We start from an antibody Fv that the model cannot place on its target with any confidence. That target is a DUF4469 domain-containing protein from Flavobacterium.

Here is the target: MKKFETKIINVTLPAANSTVDSTSIKLPDGKVIGIAQVNTGNTSGEIINLSILNNGNEVLSPSDLSFSKQQPGGGFLNSLRPVDFEGGYEYNIRLSAYTPSRANNITVQVLFAVVTNQDSSKC

And here is the starting Fv: VH: EVQLQQFGAELVKPGASVKISCKASGYNFTRSIMDWVKQSHGKSLEWIGDIRPSIDVTVYNQKFKGKATLTVDKSSSTAYMELRSLTSEDTAIYYCARRVNQRLAHWGQGTSVTVSS VL: DIVMTQSPSSLSVSAGEKVTMSCKSSQSLYNSNSDKNKLAWYQQKPGQPPKLLISGASTRESGVPDRFTGSGSGTDFTLTISSVQAEDLAVYYCQNSLTQYLTFGAGTKLELK

The two are predicted to dock like this:
Amino acid sequence: MKKFETKIINVTLPAANSTVDSTSIKLPDGKVIGIAQVNTGNTSGEIINLSILNNGNEVLSPSDLSFSKQQPGGGFLNSLRPVDFEGGYEYNIRLSAYTPSRANNITVQVLFAVVTNQDSSKC
Amino acid sequence: EVQLQQFGAELVKPGASVKISCKASGYNFTRSIMDWVKQSHGKSLEWIGDIRPSIDVTVYNQKFKGKATLTVDKSSSTAYMELRSLTSEDTAIYYCARRVNQRLAHWGQGTSVTVSS
Amino acid sequence: DIVMTQSPSSLSVSAGEKVTMSCKSSQSLYNSNSDKNKLAWYQQKPGQPPKLLISGASTRESGVPDRFTGSGSGTDFTLTISSVQAEDLAVYYCQNSLTQYLTFGAGTKLELK
């Protein structure tokens, strides 16, 4: 029997003297099948790359926040950016910009959708 | 085991170009960031830039824009740096290194570039 | 750019002595998302590439002896070797690991008398 779990983490890219910021999260055992983000503070509309790394390996290559915007319509899973990587590890969630400063802190909330396996007869 | 193989020495003339290589093994080359670092004789380390093979994006230290060009060959897991318009100030050891969380966790042995007439 | 300033430029000590070297950054390296100071230390022995020694200001990398201790926060950081051994002859570099634009200190050269 498989279960569905969501995890959320906030990452902030400071307004001044910052081209990158990141934080880490341990994801549940299972398969990560979708992500989405919402953000505040990017009033200039500059490119802010989101990437996800495990031990220096990109499991999600850098791309602007807009590529991980939740799509309207359909069911919840169809509204997420599809991804396919294993949970159960610690992942580094990275924001990076091409400019050293911006008008505001940019705060990004990233949601992960994980299909977990909690069948006790298998454990 | 992560390994970054560089060859030891290049002797070049002023005004020429040189392209040095870094062959990677033991990790997912296309999904990792590769950095290049300059070390002049008896001097500190200077970050040149990084390349992200998965999306073909490079980021350069402003000081090295126009001097260095970073490329990769994904099929051979090899990173390259071309240095152009060489002068005596380019005489240095050049390292490739694998980036993990803004740290350089694995380093090549370095390629010594000597610019002389 | 975050400027990294190391002192002293060199140290000459006898085996078994304790050494302390300083690294200062032009900006705080504290990262509130992770609650860590984003500073790395490297050891470069003669004729070798740099080797990552300490990350997060105080976390030893695998295989690094206990005699190496990183400490400090904000803009002021210290690397301490509690009992210097012959194999510790090297130049030690600190590095800003807060930003993508990596910057290094000028190094502290450790020599043995």
């Amino acid at each position: 029997m498989k279960k569905f779990e969501t995890k959320i983490i906030n990452v902030t890219l400071p307004a001044a003297n910052s081209t990158v910021d990141s934080t880490s999260i341990k994801l549940p055992d299972g398969k990560v099948i979708g992500i989405a983000q919402v953000n505040t503070g990017n009033t200039s509309g500059e490119i802010i790359n989101l990437s996800i790394l495990n031990n220096g390996n990109e499991v999600l290559s850098p791309s602007d926040l807009s590529f991980s915007k939740q799509q309207p319509g359909g069911g919840f899973l169809n509204s997420l950016r599809p991804v396919d990587f294993e949970g159960g590890y610690e992942y580094n969630i990275r924001l990076s910009a091409y400019t050293p400063s911006r008008a505001n802190n940019i705060t990004v909330q990233v949601l992960f959708a994980v299909v977990t396996n909690q069948d006790s007869s298998k454990c | 085991e992560v390994q970054l193989q560089q060859f030891g020495a290049e002797l070049v003339k002023p005004g020429a170009s040189v392209k040095i290589s870094c062959k990677a093994s033991g990790y997912n080359f296309t999904r990792s960031i590769m950095d290049w670092v300059k070390q002049s004789h008896g001097k500190s380390l200077e970050w040149i830039g990084d390349i992200r093979p998965s999306i073909d994006v490079t980021v350069y230290n402003q000081k090295f824009k126009g001097k260095a060009t970073l490329t990769v060959d994904k099929s051979s897991s090899t990173a390259y740096m071309e240095l152009r318009s060489l002068t005596s100030e380019d005489t240095a050891i050049y390292y490739c290194a694998r980036r993990v969380n803004q740290r350089l966790a694995h380093w090549g042995q370095g390629t010594s570039v000597t610019v002389s007439s | 750019d975050i400027v990294m300033t190391q002192s002293p430029s060199s140290l000459s000590v006898s085996a078994g002595e304790k050494v302390t070297m300083s690294c200062k950054s032009s900006q705080s390296l504290y990262n509130s998302n992770s609650d860590k100071n984003k500073l790395a230390w490297y050891q470069q022995k003669p004729g070798q590439p740099p080797k990552l020694l300490i990350s997060g200001a105080s976390t030893r990398e695998s295989g690094v002896p206990d005699r190496f201790t990183g400490s400090g926060s904000g803009t002021d950081f210290t690397l301490t070797i509690s009992s210097v051994q012959a194999e510790d002859l090297a130049v030690y570099y600190c590095q800003n690991s807060l930003t993508q634009y990596l910057t290094f200190g000028a190094g502290t050269k450790l020599e043995l008398k």

Every structure and every effect on binding we discuss is computed, not measured. Numbering runs sequentially along each chain. Binder residues are labelled VH or VL, and unlabelled residues are the target's. Each variant is built on and compared with the best design so far, the baseline.

## Variant 1: CDR-H1 and CDR-H2

The predicted consequence of VH Arg31→Gln + VH Ser54→Leu is weaker binding. We remove a charge and trade a hydroxyl for a hydrophobic group, but neither design docks reliably, so contacts cannot tell us why.

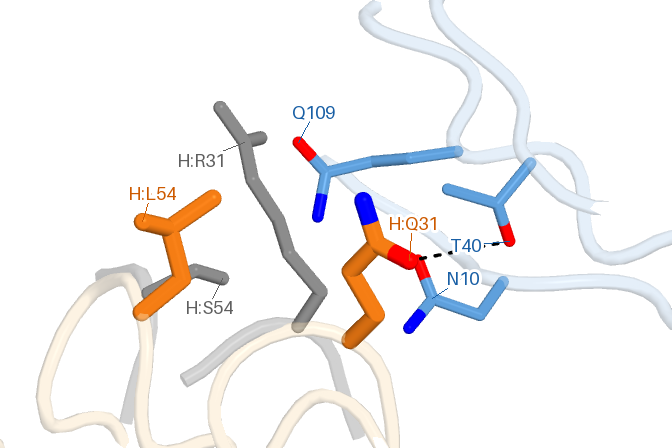
VH Arg31→Gln + VH Ser54→Leu near target Asn10, Thr40 and Gln109, with the old binder overlaid on the new pose, old side chains gray, new ones orange and target residues blue. These views use one predicted model apiece and draw its polar contacts as dashes; the text counts only contacts that most of the models share.

## Variant 2: Both chains

With VH Ile33→Gly + VL Asn33→Leu + VL Tyr101→Phe, predicted affinity is compromised. These substitutions fall in CDR-H1, CDR-L1 and CDR-L3. The placement remains uncertain, so we cannot single one out.

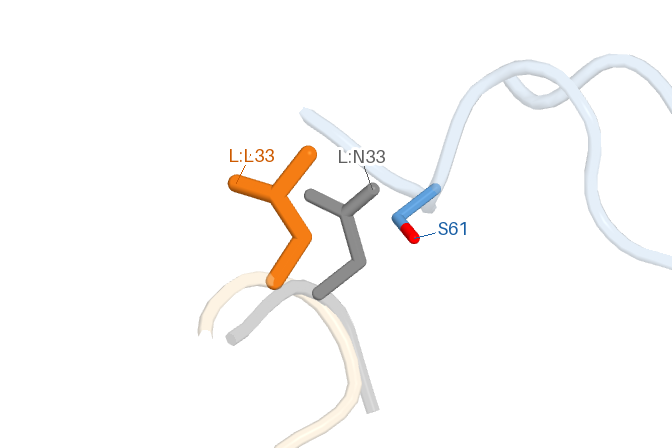
VL Asn33→Leu near target Ser61, with the old binder overlaid on the new pose.

## Variant 3: Rings in CDR-H1

Our model suggests that VH Asn28→Tyr + VH Ser32→His hinders recognition. Small polar side chains become rings, again without a dependable pose to interpret.

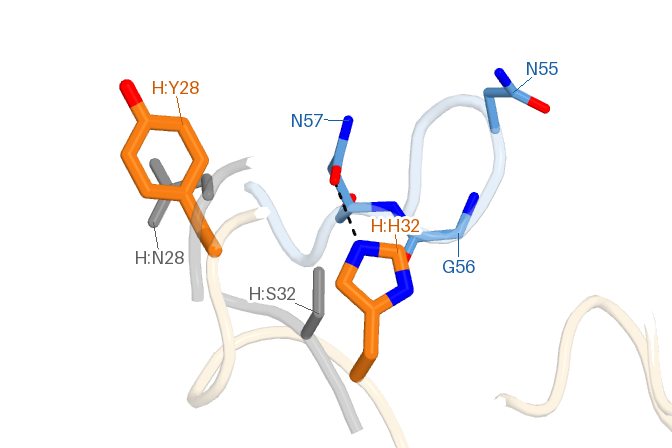
VH Asn28→Tyr + VH Ser32→His with target Asn55, Gly56 and Asn57.

## Variant 4: CDR-H2, CDR-H3 and CDR-L3

VH Val57→Thr + VH Val100→Ile + VL Tyr101→Ser greatly improves predicted binding, and we now have a credible pose. VH Thr57 rests against Tyr98, and VH Ile100 covers the loop at Asn55 and Gly56. VL Ser101 makes no lasting contact, though shedding a bulky ring may help the Fv settle. We cannot divide the credit, and all three enter the baseline.

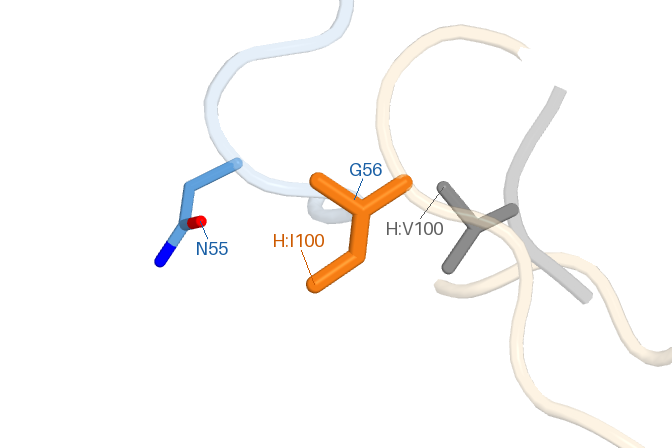
VH Val100→Ile with target Asn55 and Gly56.

## Variant 5: The base of CDR-H3

VH Arg98→Leu is a large predicted regression from the baseline. The arginine hydrogen-bonds to Asn57 and the backbone of Asn55. Leucine can do neither, and the pose becomes uncertain, suggesting that these bonds anchor the Fv.

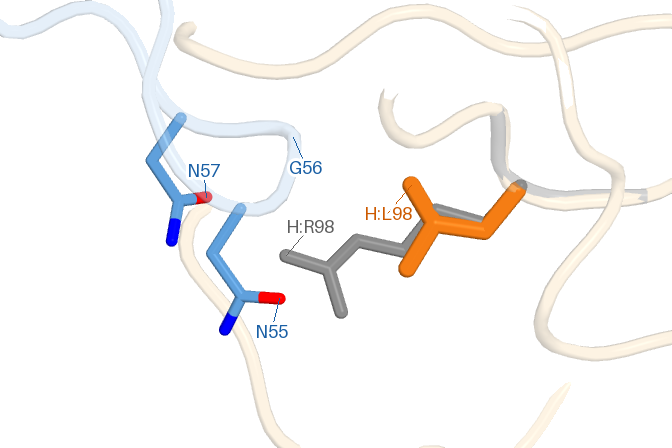
VH Arg98→Leu overlaid on the baseline pose, with target Asn55, Gly56 and Asn57.

## Variant 6: The tip of CDR-H2

The computed consequence of VH Ser54→Met is much weaker binding. Serine hydrogen-bonds to Glu58, while methionine is longer and has no hydroxyl. Reliable docking disappears, so this spot probably needs something small and polar.

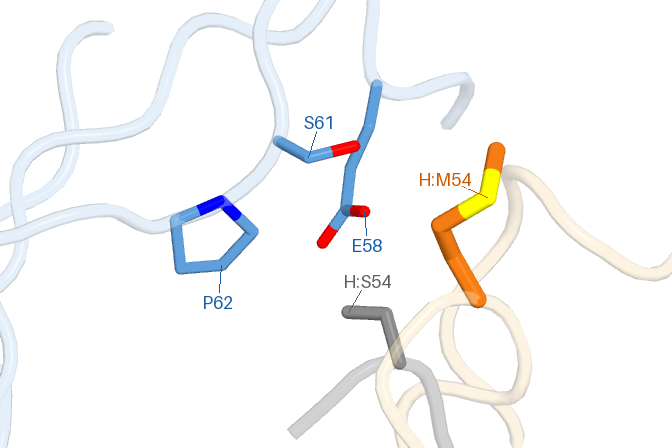
VH Ser54→Met with target Glu58, Ser61 and Pro62.

## Variant 7: An arginine in CDR-H2

With VH Arg52→Leu, predicted affinity is greatly improved. The arginine has a hydrogen bond to Ser51 and a salt bridge to Glu58, but it also lies close to the positive Arg94. Leucine simply nestles against Glu58 and Arg94, so relieving repulsion seems to outweigh the lost bonds.

The neighbours adjust too. VH Ile55 meets Asn49 and makes a backbone hydrogen bond to Tyr98, and VH Thr57 reaches Ser96. VH Arg31 loses its bond to Ser61, but VH Arg99 no longer sits near Arg94, easing another repulsion. We carry VH Leu52 forward.

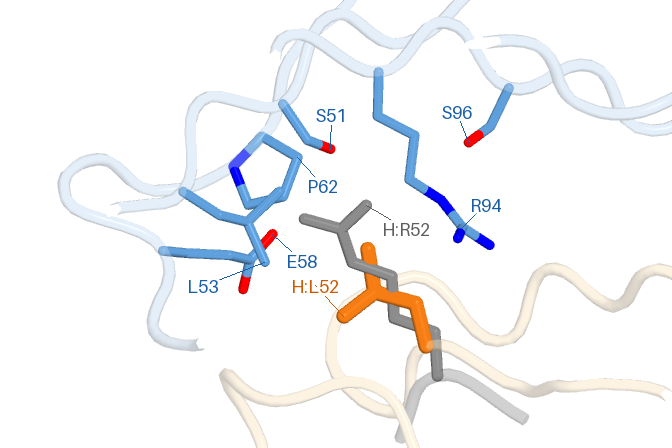
VH Arg52→Leu with target Ser51, Leu53, Glu58, Pro62, Arg94 and Ser96.

## Variant 8: CDR-H1 and CDR-H3

Our model suggests that VH Ile33→Val + VH Gln102→His leaves recognition about the same. Isoleucine lies against Leu53 and Arg94, whereas the shorter valine only grazes them and Gly56. Histidine keeps glutamine's hydrogen bond to Ser22, and VL Gln100 picks up Asp21. Small gains and losses may cancel, and the baseline stands.

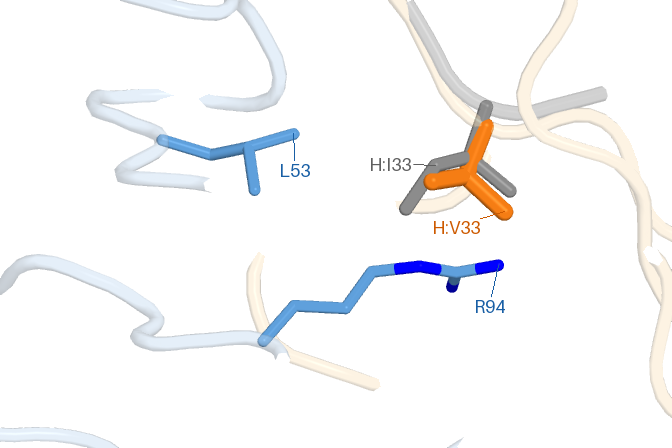
VH Ile33→Val with target Leu53 and Arg94.

## Variant 9: Rings in CDR-H2 and CDR-L1

VH Ile55→His + VL Asn33→Phe + VL Lys36→Trp sharply weakens predicted binding. Histidine keeps the contacts with Asn49, Pro62 and Tyr98, adding Ser61 and a hydrogen bond to Glu58. Phenylalanine preserves those with Ile9, Ile25 and the Lys26 backbone, and VL Lys38 gains a bond to Ser24. Tryptophan, however, gives up lysine's salt bridge to Glu90 and finds no stable partner. That is our likeliest culprit, though it is not tested alone.

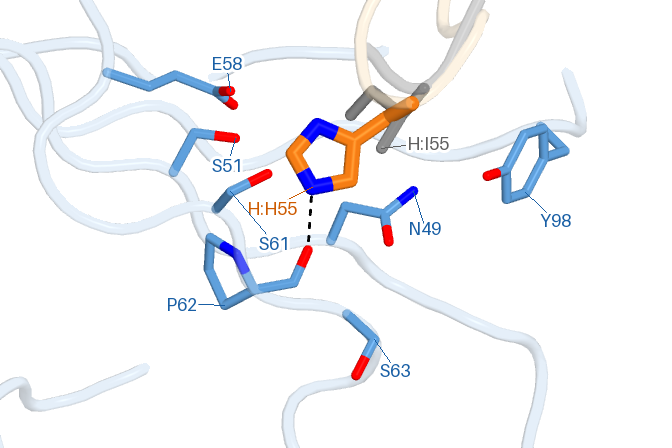
VH Ile55→His with target Asn49, Ser51, Glu58, Ser61, Pro62, Ser63 and Tyr98.

## Variant 10: A basic residue in CDR-H1

VH Arg31→Lys brings essentially no predicted change from the baseline. Both residues lean on Glu58 and bond to it backbone to backbone, an interaction that needs no particular side-chain tip. We keep arginine.

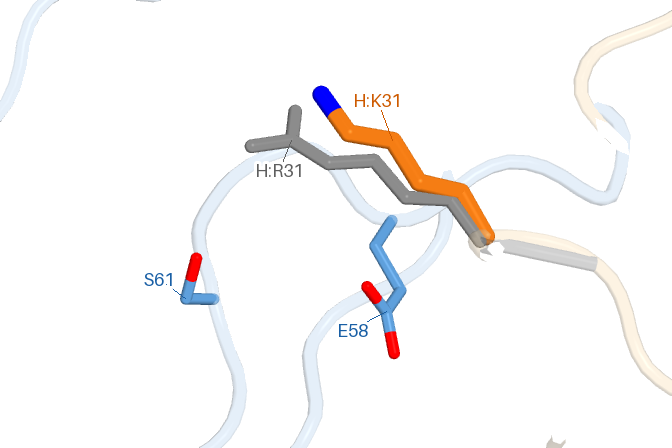
VH Arg31→Lys with target Glu58 and Ser61.

## Variant 11: Tyrosines in VH

The predicted consequence of VH Ser32→Tyr + VH Arg98→Tyr is much weaker binding. Serine's hydrogen bonds to Asn57 and the Gly56 backbone give way to mere packing, and VH Tyr98 keeps neither of arginine's bonds. Nearby, VH Arg31 loses its backbone bond to Glu58, VH Ile33 leaves Leu53, and VH Asp50 loses its salt bridge to Arg94. The rings probably disturb a closely fitted polar network.

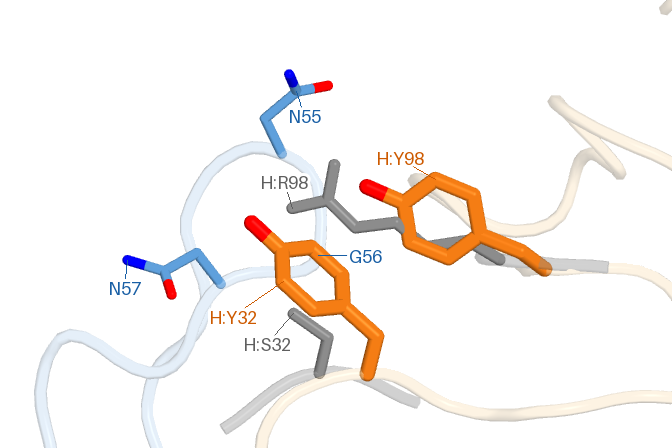
VH Ser32→Tyr + VH Arg98→Tyr with target Asn55, Gly56 and Asn57.

## Variant 12: Across CDR-H2

With VH Asp50→Tyr + VH Ser54→Asn + VH Val59→Tyr, predicted affinity is severely compromised. The original residues engage Arg94, Glu58 and Val20, respectively, and the variant has no trustworthy pose. Losing the acid opposite Arg94 and adding bulk are both plausible causes.

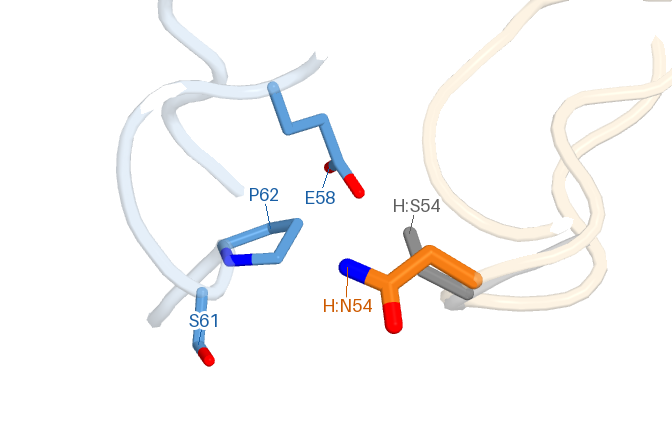
VH Ser54→Asn overlaid on the baseline pose, with target Glu58, Ser61 and Pro62.

## Variant 13: CDR-H2 and CDR-L1

Our model suggests that VH Ser54→Asn + VH Val59→Ile + VL Ser34→Glu hinders recognition. Asparagine still bonds to Glu58, and isoleucine still touches Val20. Glutamate reaches Ser24 and Ile25, but replaces serine's hydrogen bond to Glu90 with a probable repulsion between acids.

VH Arg31 regains Ser61, while VH Leu52 loses Glu58, VH Ile55 its bond to Tyr98, and VL Lys36 its packing against Glu90. The charge clash is a reasonable suspect, though not an isolated one.

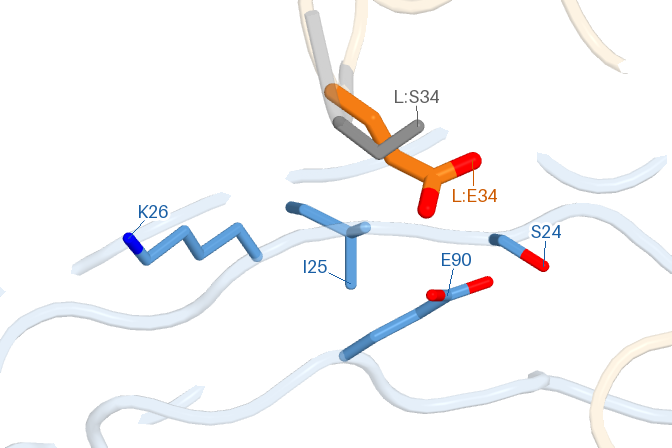
VL Ser34→Glu with target Ser24, Ile25, Lys26 and Glu90.

## Variant 14: VH 52 and VL 34

VH Leu52→Glu + VL Ser34→Ala improves predicted binding. Where leucine only packed, glutamate forms a salt bridge with Arg94 and a hydrogen bond to Ser51, although it sits near the like-charged Glu58. Alanine stays against Glu90 without serine's hydrogen bond. VL Gln100 gains Asp21, while VH Ile55 loses its bond to Tyr98 and VL Lys36 its packing against Glu90.

The progression from positive to neutral to negative at VH 52 suggests that Arg94 matters more here than Glu58, though alanine may contribute. Both substitutions join the baseline.

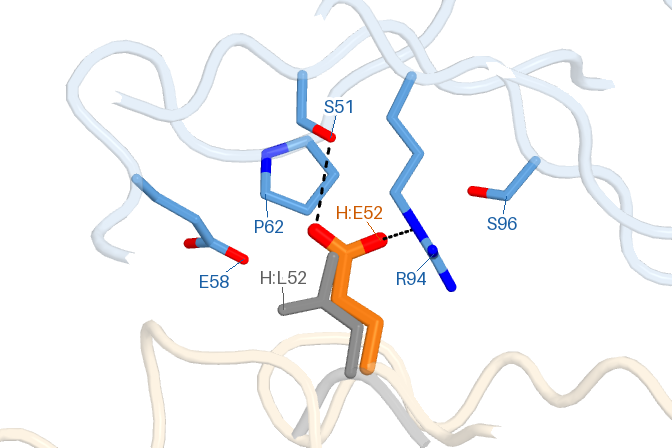
VH Leu52→Glu with target Ser51, Glu58, Pro62, Arg94 and Ser96.

## Variant 15: Side-chain size at VH 33

VH Ile33→Phe is a large predicted step back from the baseline. The ring still touches Leu53 and Arg94, and VL Ala34 gains Ser24. But VH Asp50 loses its salt bridge to Arg94, VH Glu52 its bond to Ser51, and VH Ser54 its contact with Pro62. The extra bulk appears to push CDR-H2 out of position.

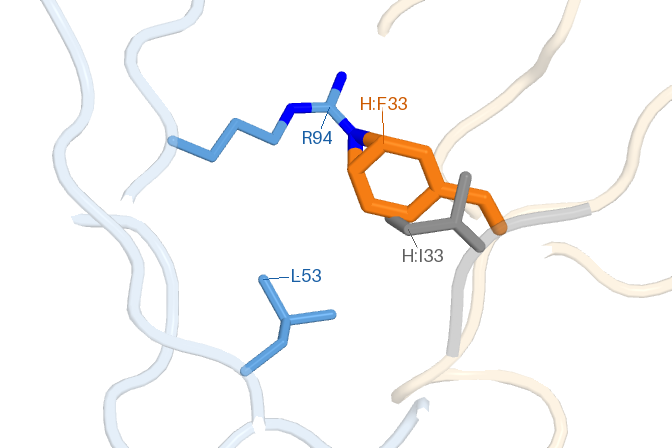
VH Ile33→Phe with target Leu53 and Arg94.

## What the target asks for

Our best design is variant 14, which carries VH Arg52→Glu + VH Val57→Thr + VH Val100→Ile + VL Ser34→Ala + VL Tyr101→Ser. It has a confidently modelled interface and is predicted to bind far better than the start.

Here is its sequence: VH: EVQLQQFGAELVKPGASVKISCKASGYNFTRSIMDWVKQSHGKSLEWIGDIEPSIDTTVYNQKFKGKATLTVDKSSSTAYMELRSLTSEDTAIYYCARRINQRLAHWGQGTSVTVSS VL: DIVMTQSPSSLSVSAGEKVTMSCKSSQSLYNSNADKNKLAWYQQKPGQPPKLLISGASTRESGVPDRFTGSGSGTDFTLTISSVQAEDLAVYYCQNSLTQSLTFGAGTKLELK

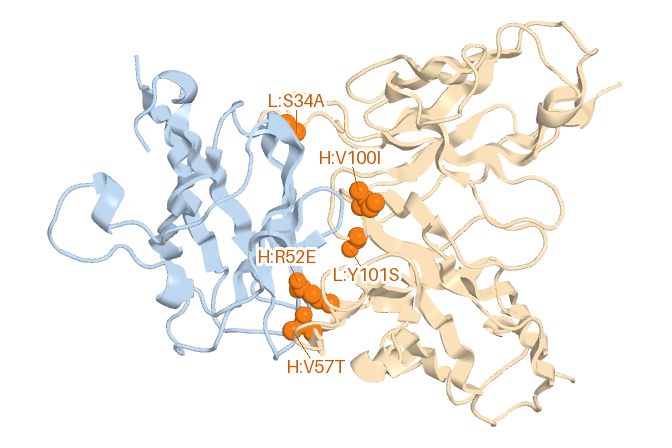
The whole final complex, with the target pale blue, the binder pale orange and side chains that differ from the start as orange spheres.

The predictions favor acids at VH 50 and VH 52 facing Arg94, with a modest aliphatic residue at VH 33 against Leu53. They favor hydrogen-bond donors at the loop leading into Glu58: VH Ser32 and VH Arg98 for Asn57, and a small VH Ser54 for Glu58 itself. VH Ile100, VH Ile55, VH Thr57 and VH Val59 supply the surrounding packing, while VH 31 accepts arginine or lysine, and VH 102 appears to accept glutamine or histidine for Ser22.

On the light chain, they favor VL Lys36 and VL Lys38 pairing with Glu90, beside a small, neutral residue at VL 34. They argue against positive charge next to Arg94, an acid next to Glu90, and bulky replacements for the closely fitted side chains at VH 32, 33 and 54.